Student: The target is PTS sugar transporter subunit IIA from Lactobacillaceae: MTTKQHQVKKDKFQERLLTFFDSDNFVRSTNLNDINQIFDTVSYNFERQGVVQSDFKKRLYQREKMSSTAFGRIAIPYSLDISAQKSKGFIIINPHGIKWSDNNEVYLVIALAIDPNNKQLFREVFDELSDVVTDINNVTELIKCKNYSEFIVKLVELL

The starting nanobody, numbered sequentially along its chain, is: EVQLVESGGGLVQTGDSLRLSCAASGSIVRPKMMAWFRQAPGKQRELVARVIGKDFIDYADFAKVRFTISRDTAKQTVYLQMSSLRPEDTAVYYCAVLQFLDFYWGQGTQVTVSS

Tutor: Every structure and outcome we discuss is a computational prediction rather than a measurement.

Student: Do R30S and I52V together make this a better or a worse binder?

Tutor: A better one, by prediction, so this candidate becomes the running best. In the binder's CDR1, Arg30 gives up a salt bridge with target Asp131, and serine finds no steady partner. In CDR2, the smaller Val52 rests against target Phe71 just as isoleucine does. Binder Phe103 also loses touch with target Leu80. These contacts don't explain the gain.

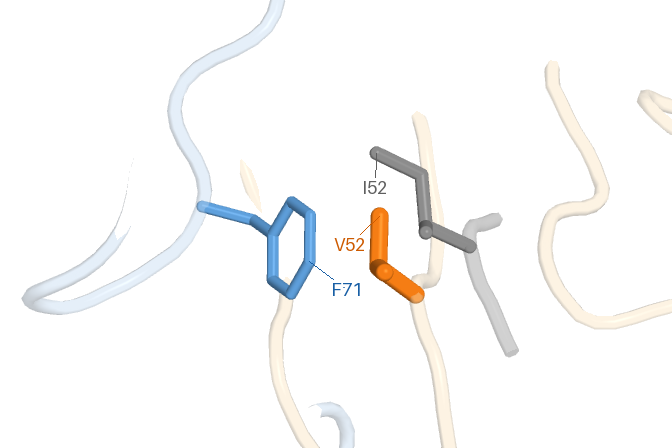
The I52V swap beside target Phe71, with the old side chain in gray, the new one in orange and the target in blue. These views use one predicted model apiece and draw its polar contacts as dashes; the text counts only contacts that most of the models share.

Student: Can F103L be regarded as beneficial for engaging the target?

Tutor: No, it is predicted to be highly detrimental. In the running best, Phe103 of CDR3 lies against target Arg63 and Met66. With leucine there is no reliable pose to inspect. A broad aromatic face suits both arginine and methionine, and leucine, though hydrophobic, may be unable to cover that surface.

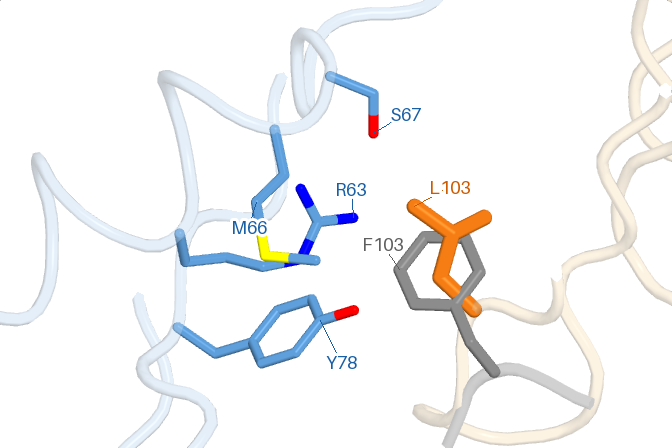
The F103L swap with target Arg63, Met66, Ser67 and Tyr78.

Student: Is complex formation favoured or disfavoured by R50N with L101W?

Tutor: Strongly disfavoured in the model, which cannot place the binder confidently. In the running best, Arg50 of CDR2 hydrogen-bonds to the target backbone at Ser68 and Ala70. Leu101 of CDR3 nestles among target Tyr78, Phe122 and Phe126, with a backbone hydrogen bond to Tyr78. Asparagine may be too short and tryptophan too bulky, but their effects can't be separated.

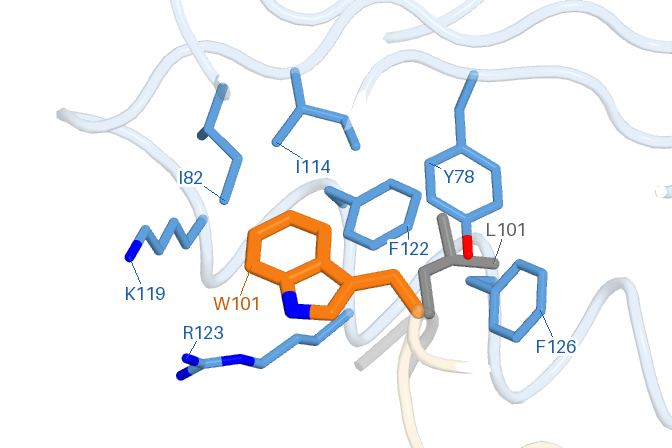
The L101W swap among target residues including Tyr78, Phe122 and Phe126.

Student: Does L101I strengthen the binder's hold on the target?

Tutor: No, predicted binding stays roughly where it is, so Leu101 remains. Isoleucine keeps target Tyr78 and Phe122 and reaches Ile82 and Ile114, but loses Phe126 and the backbone hydrogen bond. This looks like an even trade within a hydrophobic pocket.

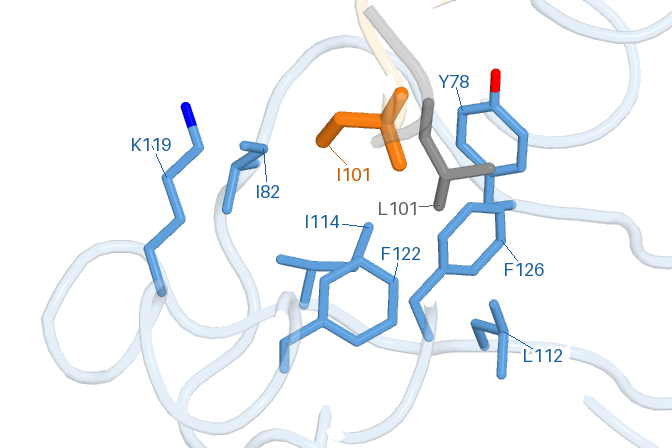
The L101I swap with target residues including Tyr78, Ile82, Ile114 and Phe122.

Student: How would you assess L101K: a better binder or a worse one?

Tutor: A far worse one, the prediction says, with no trustworthy pose. Leucine's contacts are with the aromatic target residues Tyr78, Phe122 and Phe126. Lysine would bring a charge into that greasy pocket, and stripping water from it probably costs more than the pocket repays.

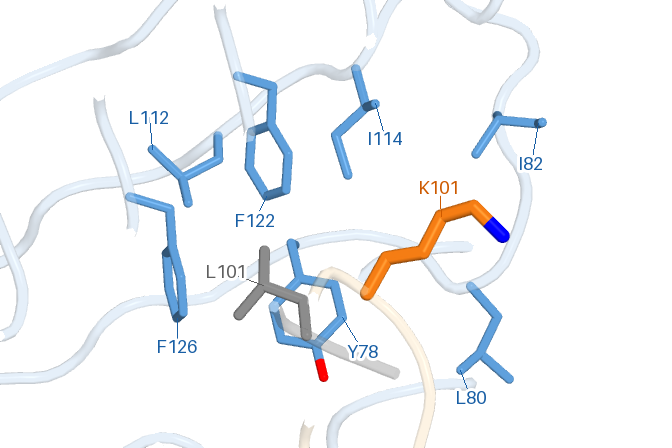
The L101K swap with target residues including Tyr78, Leu112, Phe122 and Phe126.

Student: Is pairing R50N with F100Y beneficial for engagement?

Tutor: No, it is computed to be severely detrimental, and no convincing complex emerges. In the running best, Arg50 bonds to the target backbone and Phe100 of CDR3 leans on target Arg123. Both candidates containing R50N fare badly, which casts suspicion on losing arginine's long reach, although neither tests that swap alone.

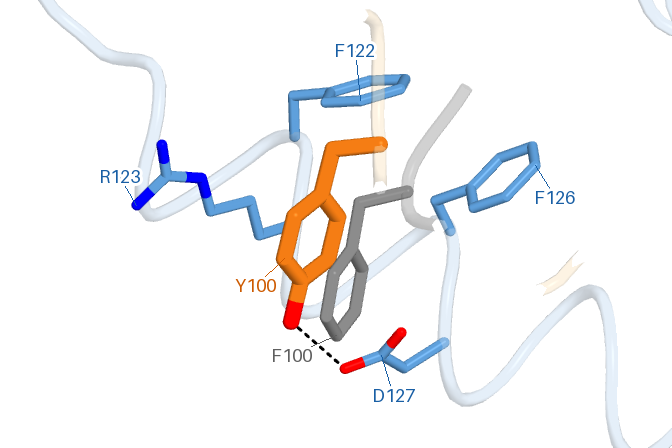
The F100Y swap with target Phe122, Arg123, Phe126 and Asp127.

Student: Does L101V favour or disfavour complex formation?

Tutor: Neither; predicted formation is about the same, and leucine stays. Valine touches target Tyr78 and Ile114 but gives up Phe122, Phe126 and the backbone hydrogen bond. Meanwhile binder Phe100 picks up those same phenylalanines, and binder Phe103 regains target Leu80. The neighbours seem to compensate for a smaller hydrophobic residue.

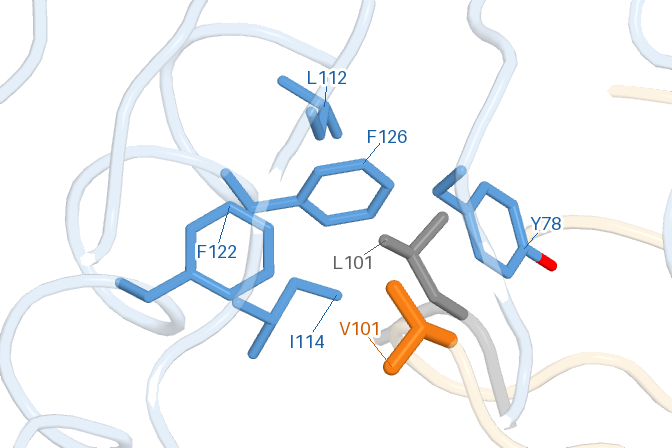
The L101V swap with target Tyr78, Leu112, Ile114, Phe122 and Phe126.

Student: Does P31I tighten the binder's grip?

Tutor: Yes, it strengthens predicted binding and joins the running best. Neither proline nor isoleucine at this CDR1 position makes a lasting target contact, but other binder residues change partners. Ser30 gains a hydrogen bond to target Asp127, and binder Asp102 a salt bridge with target Arg123. Binder Lys32 settles against target Phe126 while losing a salt bridge with Asp131. Removing proline's backbone constraint may let the loop sit more comfortably.

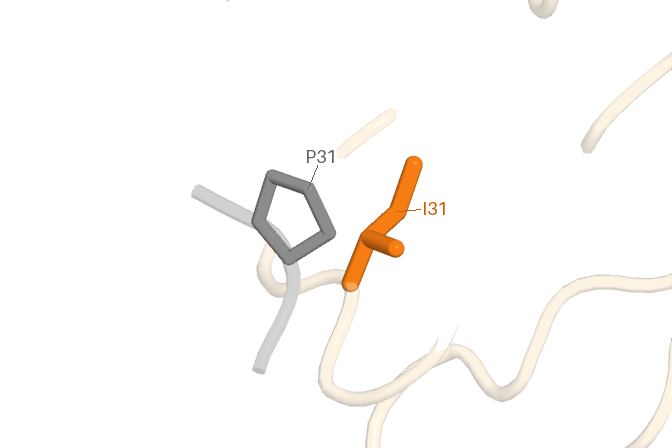
The P31I swap, with no target residue near enough to be drawn.

Student: Would D58S together with F100W give a better or a worse binder?

Tutor: A far better one in the predictions, and both swaps carry forward. Asp58 in the binder's CDR2 lies near the target's own Asp102, so serine, which makes no steady contact, plausibly relieves repulsion between negative charges. Binder Trp100 keeps phenylalanine's contacts with target Arg123 and Asp127, adds Phe126, and hydrogen-bonds to Asp127. Its larger ring carries a hydrogen-bond donor that phenylalanine's lacks. Binder Phe56 also reaches target Thr134. Both swaps make chemical sense, and neither can claim the credit alone.

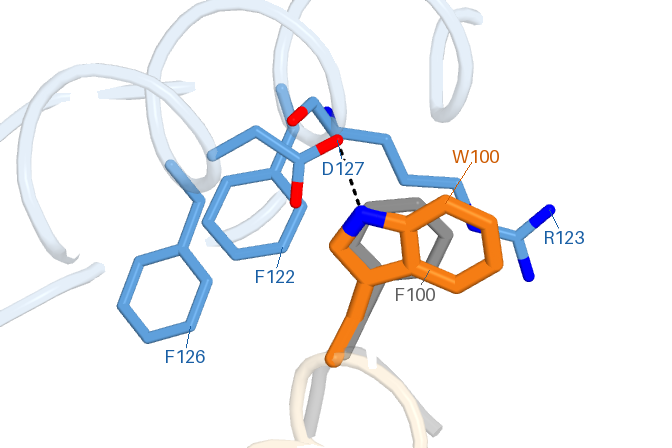
The F100W swap with target Phe122, Arg123, Phe126 and Asp127.

Student: Can S30G plus L98M be considered beneficial?

Tutor: No, the pair is predicted to be detrimental and is dropped. Binder Ser30 hydrogen-bonds to target Asp127, whereas glycine only grazes it. At CDR3 position 98, leucine and methionine alike just brush target Arg63 and Tyr78. Binder Leu101 does gain contact with target Ile114. The lost bond or a floppier CDR1 could explain the decline, but methionine may contribute too.

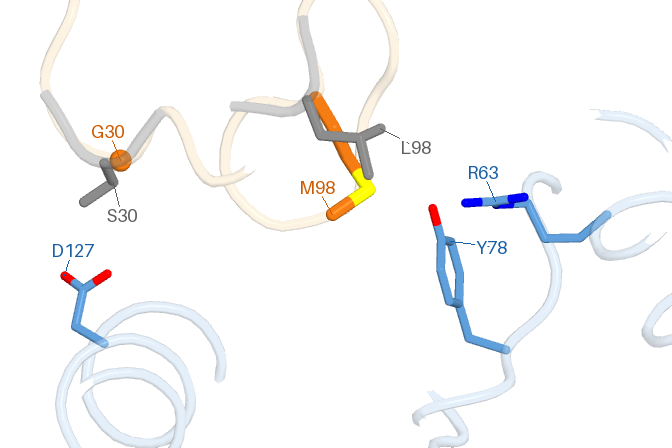
The L98M and S30G swaps with target Arg63, Tyr78 and Asp127.

Student: Is the complex favoured or disfavoured by K32F?

Tutor: Favoured, according to the model, and Phe32 enters the running best. Lysine at this CDR1 position lies against target Phe126 and Ser130, hydrogen-bonds to Ser130 and forms a salt bridge with Asp127. Phenylalanine surrenders both polar bonds, keeps the packing and adds target Phe71. Filling the space by these aromatic rings is apparently worth more than polar bonds that must compete with water.

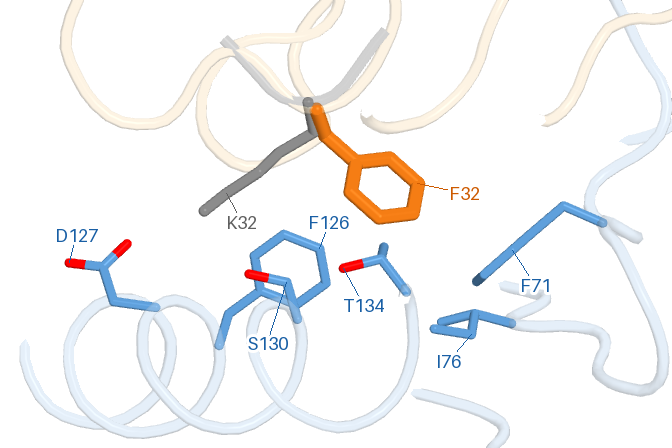
The K32F swap with target residues including Phe71, Phe126, Asp127 and Ser130.

Student: Does F32W strengthen the hold on the target?

Tutor: No, computed binding stays about level, so Phe32 is retained. Tryptophan keeps target Phe71, Phe126 and Ser130 and extends to Ile76 and Thr134. There seems to be room for a larger ring, but touching more residues brings no clear advantage.

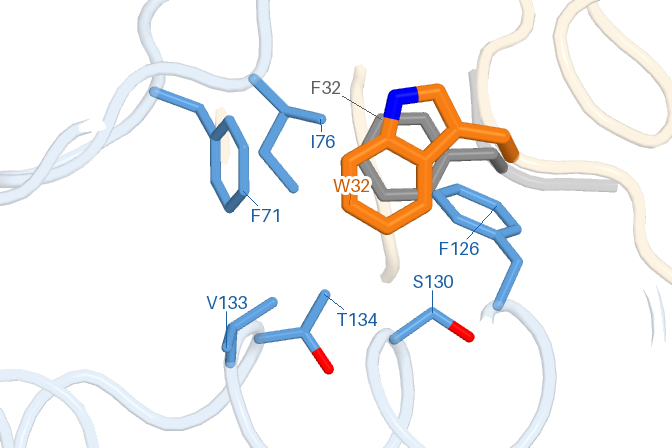
The F32W swap with target Phe71, Ile76, Phe126, Ser130, Val133 and Thr134.

Student: Does W100Y turn this into a better or a worse binder?

Tutor: Neither; it is expected to be comparable, and Trp100 stays. Tyrosine likewise lies against target Arg123 and Asp127 and hydrogen-bonds to Asp127, while adding Phe122. That suggests either aromatic ring with a hydrogen-bond donor can do this job.

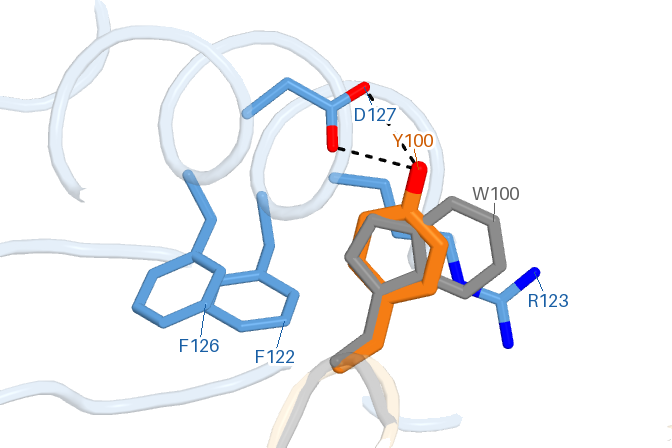
The W100Y swap with target Phe122, Arg123, Phe126 and Asp127.

Student: Is D102E in the binder beneficial for engaging the target?

Tutor: No, it is inconsequential in the prediction, so aspartate remains. In the running best this CDR3 residue forms a salt bridge with target Lys119, and glutamate does the same. The flexible lysine can probably accommodate either length of acid.

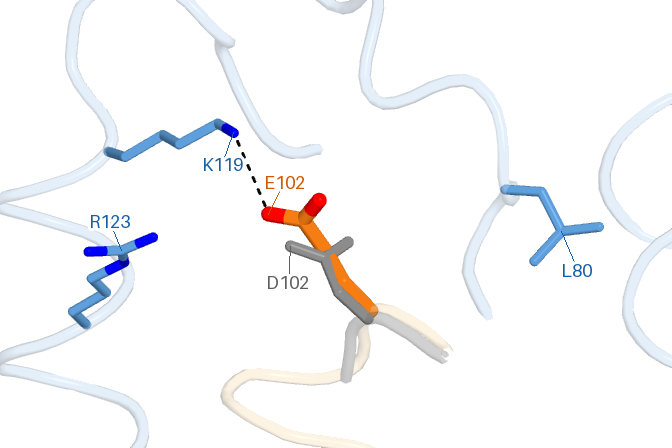
The D102E swap with target Leu80, Lys119 and Arg123.

Student: Is complex formation favoured or disfavoured by F32V?

Tutor: Disfavoured, by prediction, so the running best is unchanged. Valine holds on to target Phe126 but loses Phe71 and Ser130, and a regained hydrogen bond from binder Arg50 to the backbone of target Ser68 doesn't offset that. Since phenylalanine and tryptophan both serve here, the position seems to need a ring's reach as well as hydrophobicity.

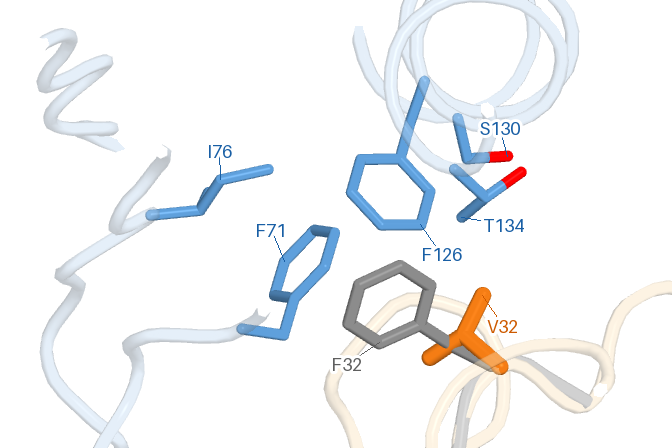
The F32V swap with target Phe71, Ile76, Phe126, Ser130 and Thr134.

Student: Do S30K and W100Y together strengthen binding?

Tutor: No, modelled binding hardly moves, and neither is kept. Binder Lys30 replaces serine's hydrogen bond to target Asp127 with one to that residue's backbone, rests against it and forms a salt bridge with target Asp131. Binder Tyr100 preserves tryptophan's contacts and adds target Phe122 and Phe126. As W100Y alone is also neutral, lysine seems to add little, perhaps because pinning down a flexible side chain has a cost.

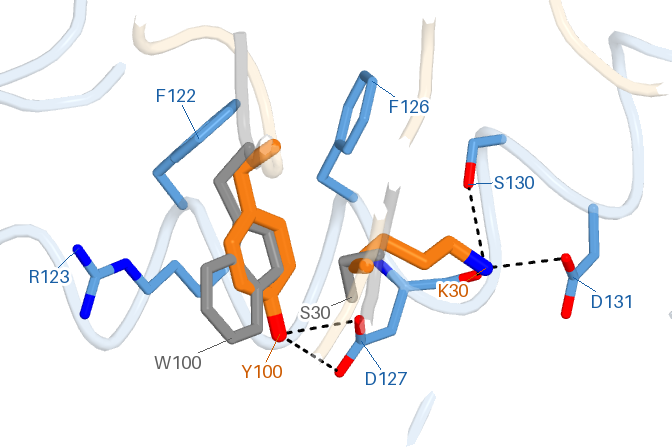
The W100Y and S30K swaps with target residues including Arg123, Phe126, Asp127 and Asp131.

Student: What about V52N with W100E: a better or a worse binder?

Tutor: A much worse one in the model, without any dependable pose. Asparagine puts a polar amide where binder Val52 meets target Phe71. Glutamate removes the binder ring lying against target Arg123 and would bring a negative charge near target Asp127. Either could be damaging, and this candidate can't tell them apart.

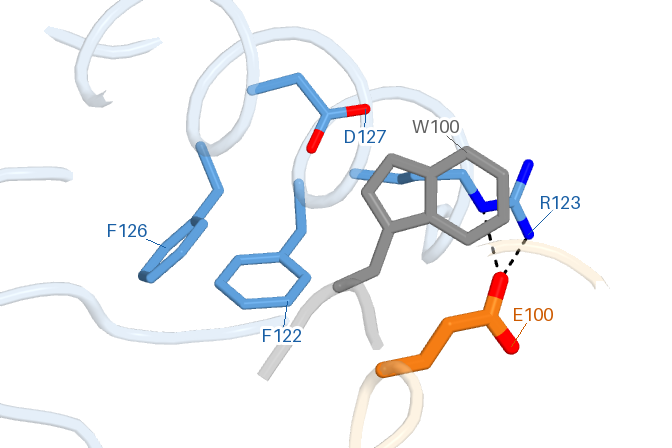
The W100E swap with target Phe122, Arg123, Phe126 and Asp127.

Student: Which design is best overall?

Tutor: The one carrying R30S, P31I, K32F, I52V, D58S and F100W. It is predicted to bind far better than the start, with a confidently modelled interface. Its sequence is: EVQLVESGGGLVQTGDSLRLSCAASGSIVSIFMMAWFRQAPGKQRELVARVVGKDFISYADFAKVRFTISRDTAKQTVYLQMSSLRPEDTAVYYCAVLQWLDFYWGQGTQVTVSS

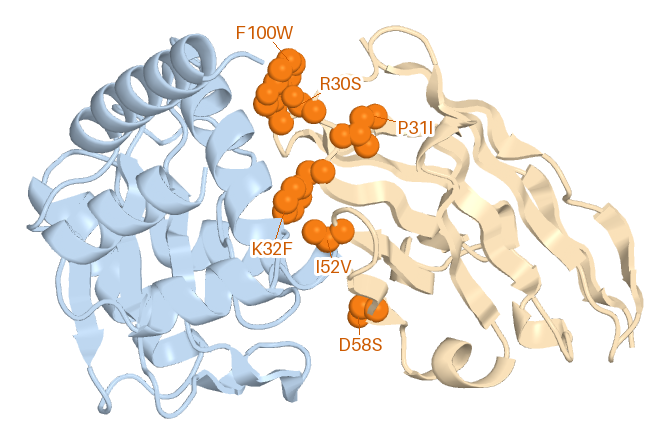
The whole final complex, with the target in pale blue, the binder in pale orange and side chains that differ from the start as orange spheres.

Student: What does this target want from a binder?

Tutor: The predictions favour hydrophobic and aromatic packing supported by a few polar bonds. In the binder's CDR3, that means tryptophan or tyrosine at 100 against target Arg123 and Asp127, and leucine, isoleucine or valine at 101 in the pocket by target Tyr78. Either acid at 102 pairs with target Lys119, and phenylalanine at 103 covers target Arg63, Met66 and Leu80.

Around target Phe71, they favour a large aromatic residue at binder position 32, alongside Val52 and Phe56. Binder Arg50 bonds to the backbone of target Ala70, and binder Ser30 to target Asp127, while framework Phe37 and Leu47 rest on target Met66 and Ser67 respectively. Isoleucine is preferred to proline at binder position 31, and a neutral residue at 58 may help.

The predictions argue against lysine at binder position 101, leucine at 103 and valine at 32. Asparagine at 50 or 52, glutamate at 100, tryptophan at 101, glycine at 30 and methionine at 98 also warrant caution, though that evidence comes only from paired swaps.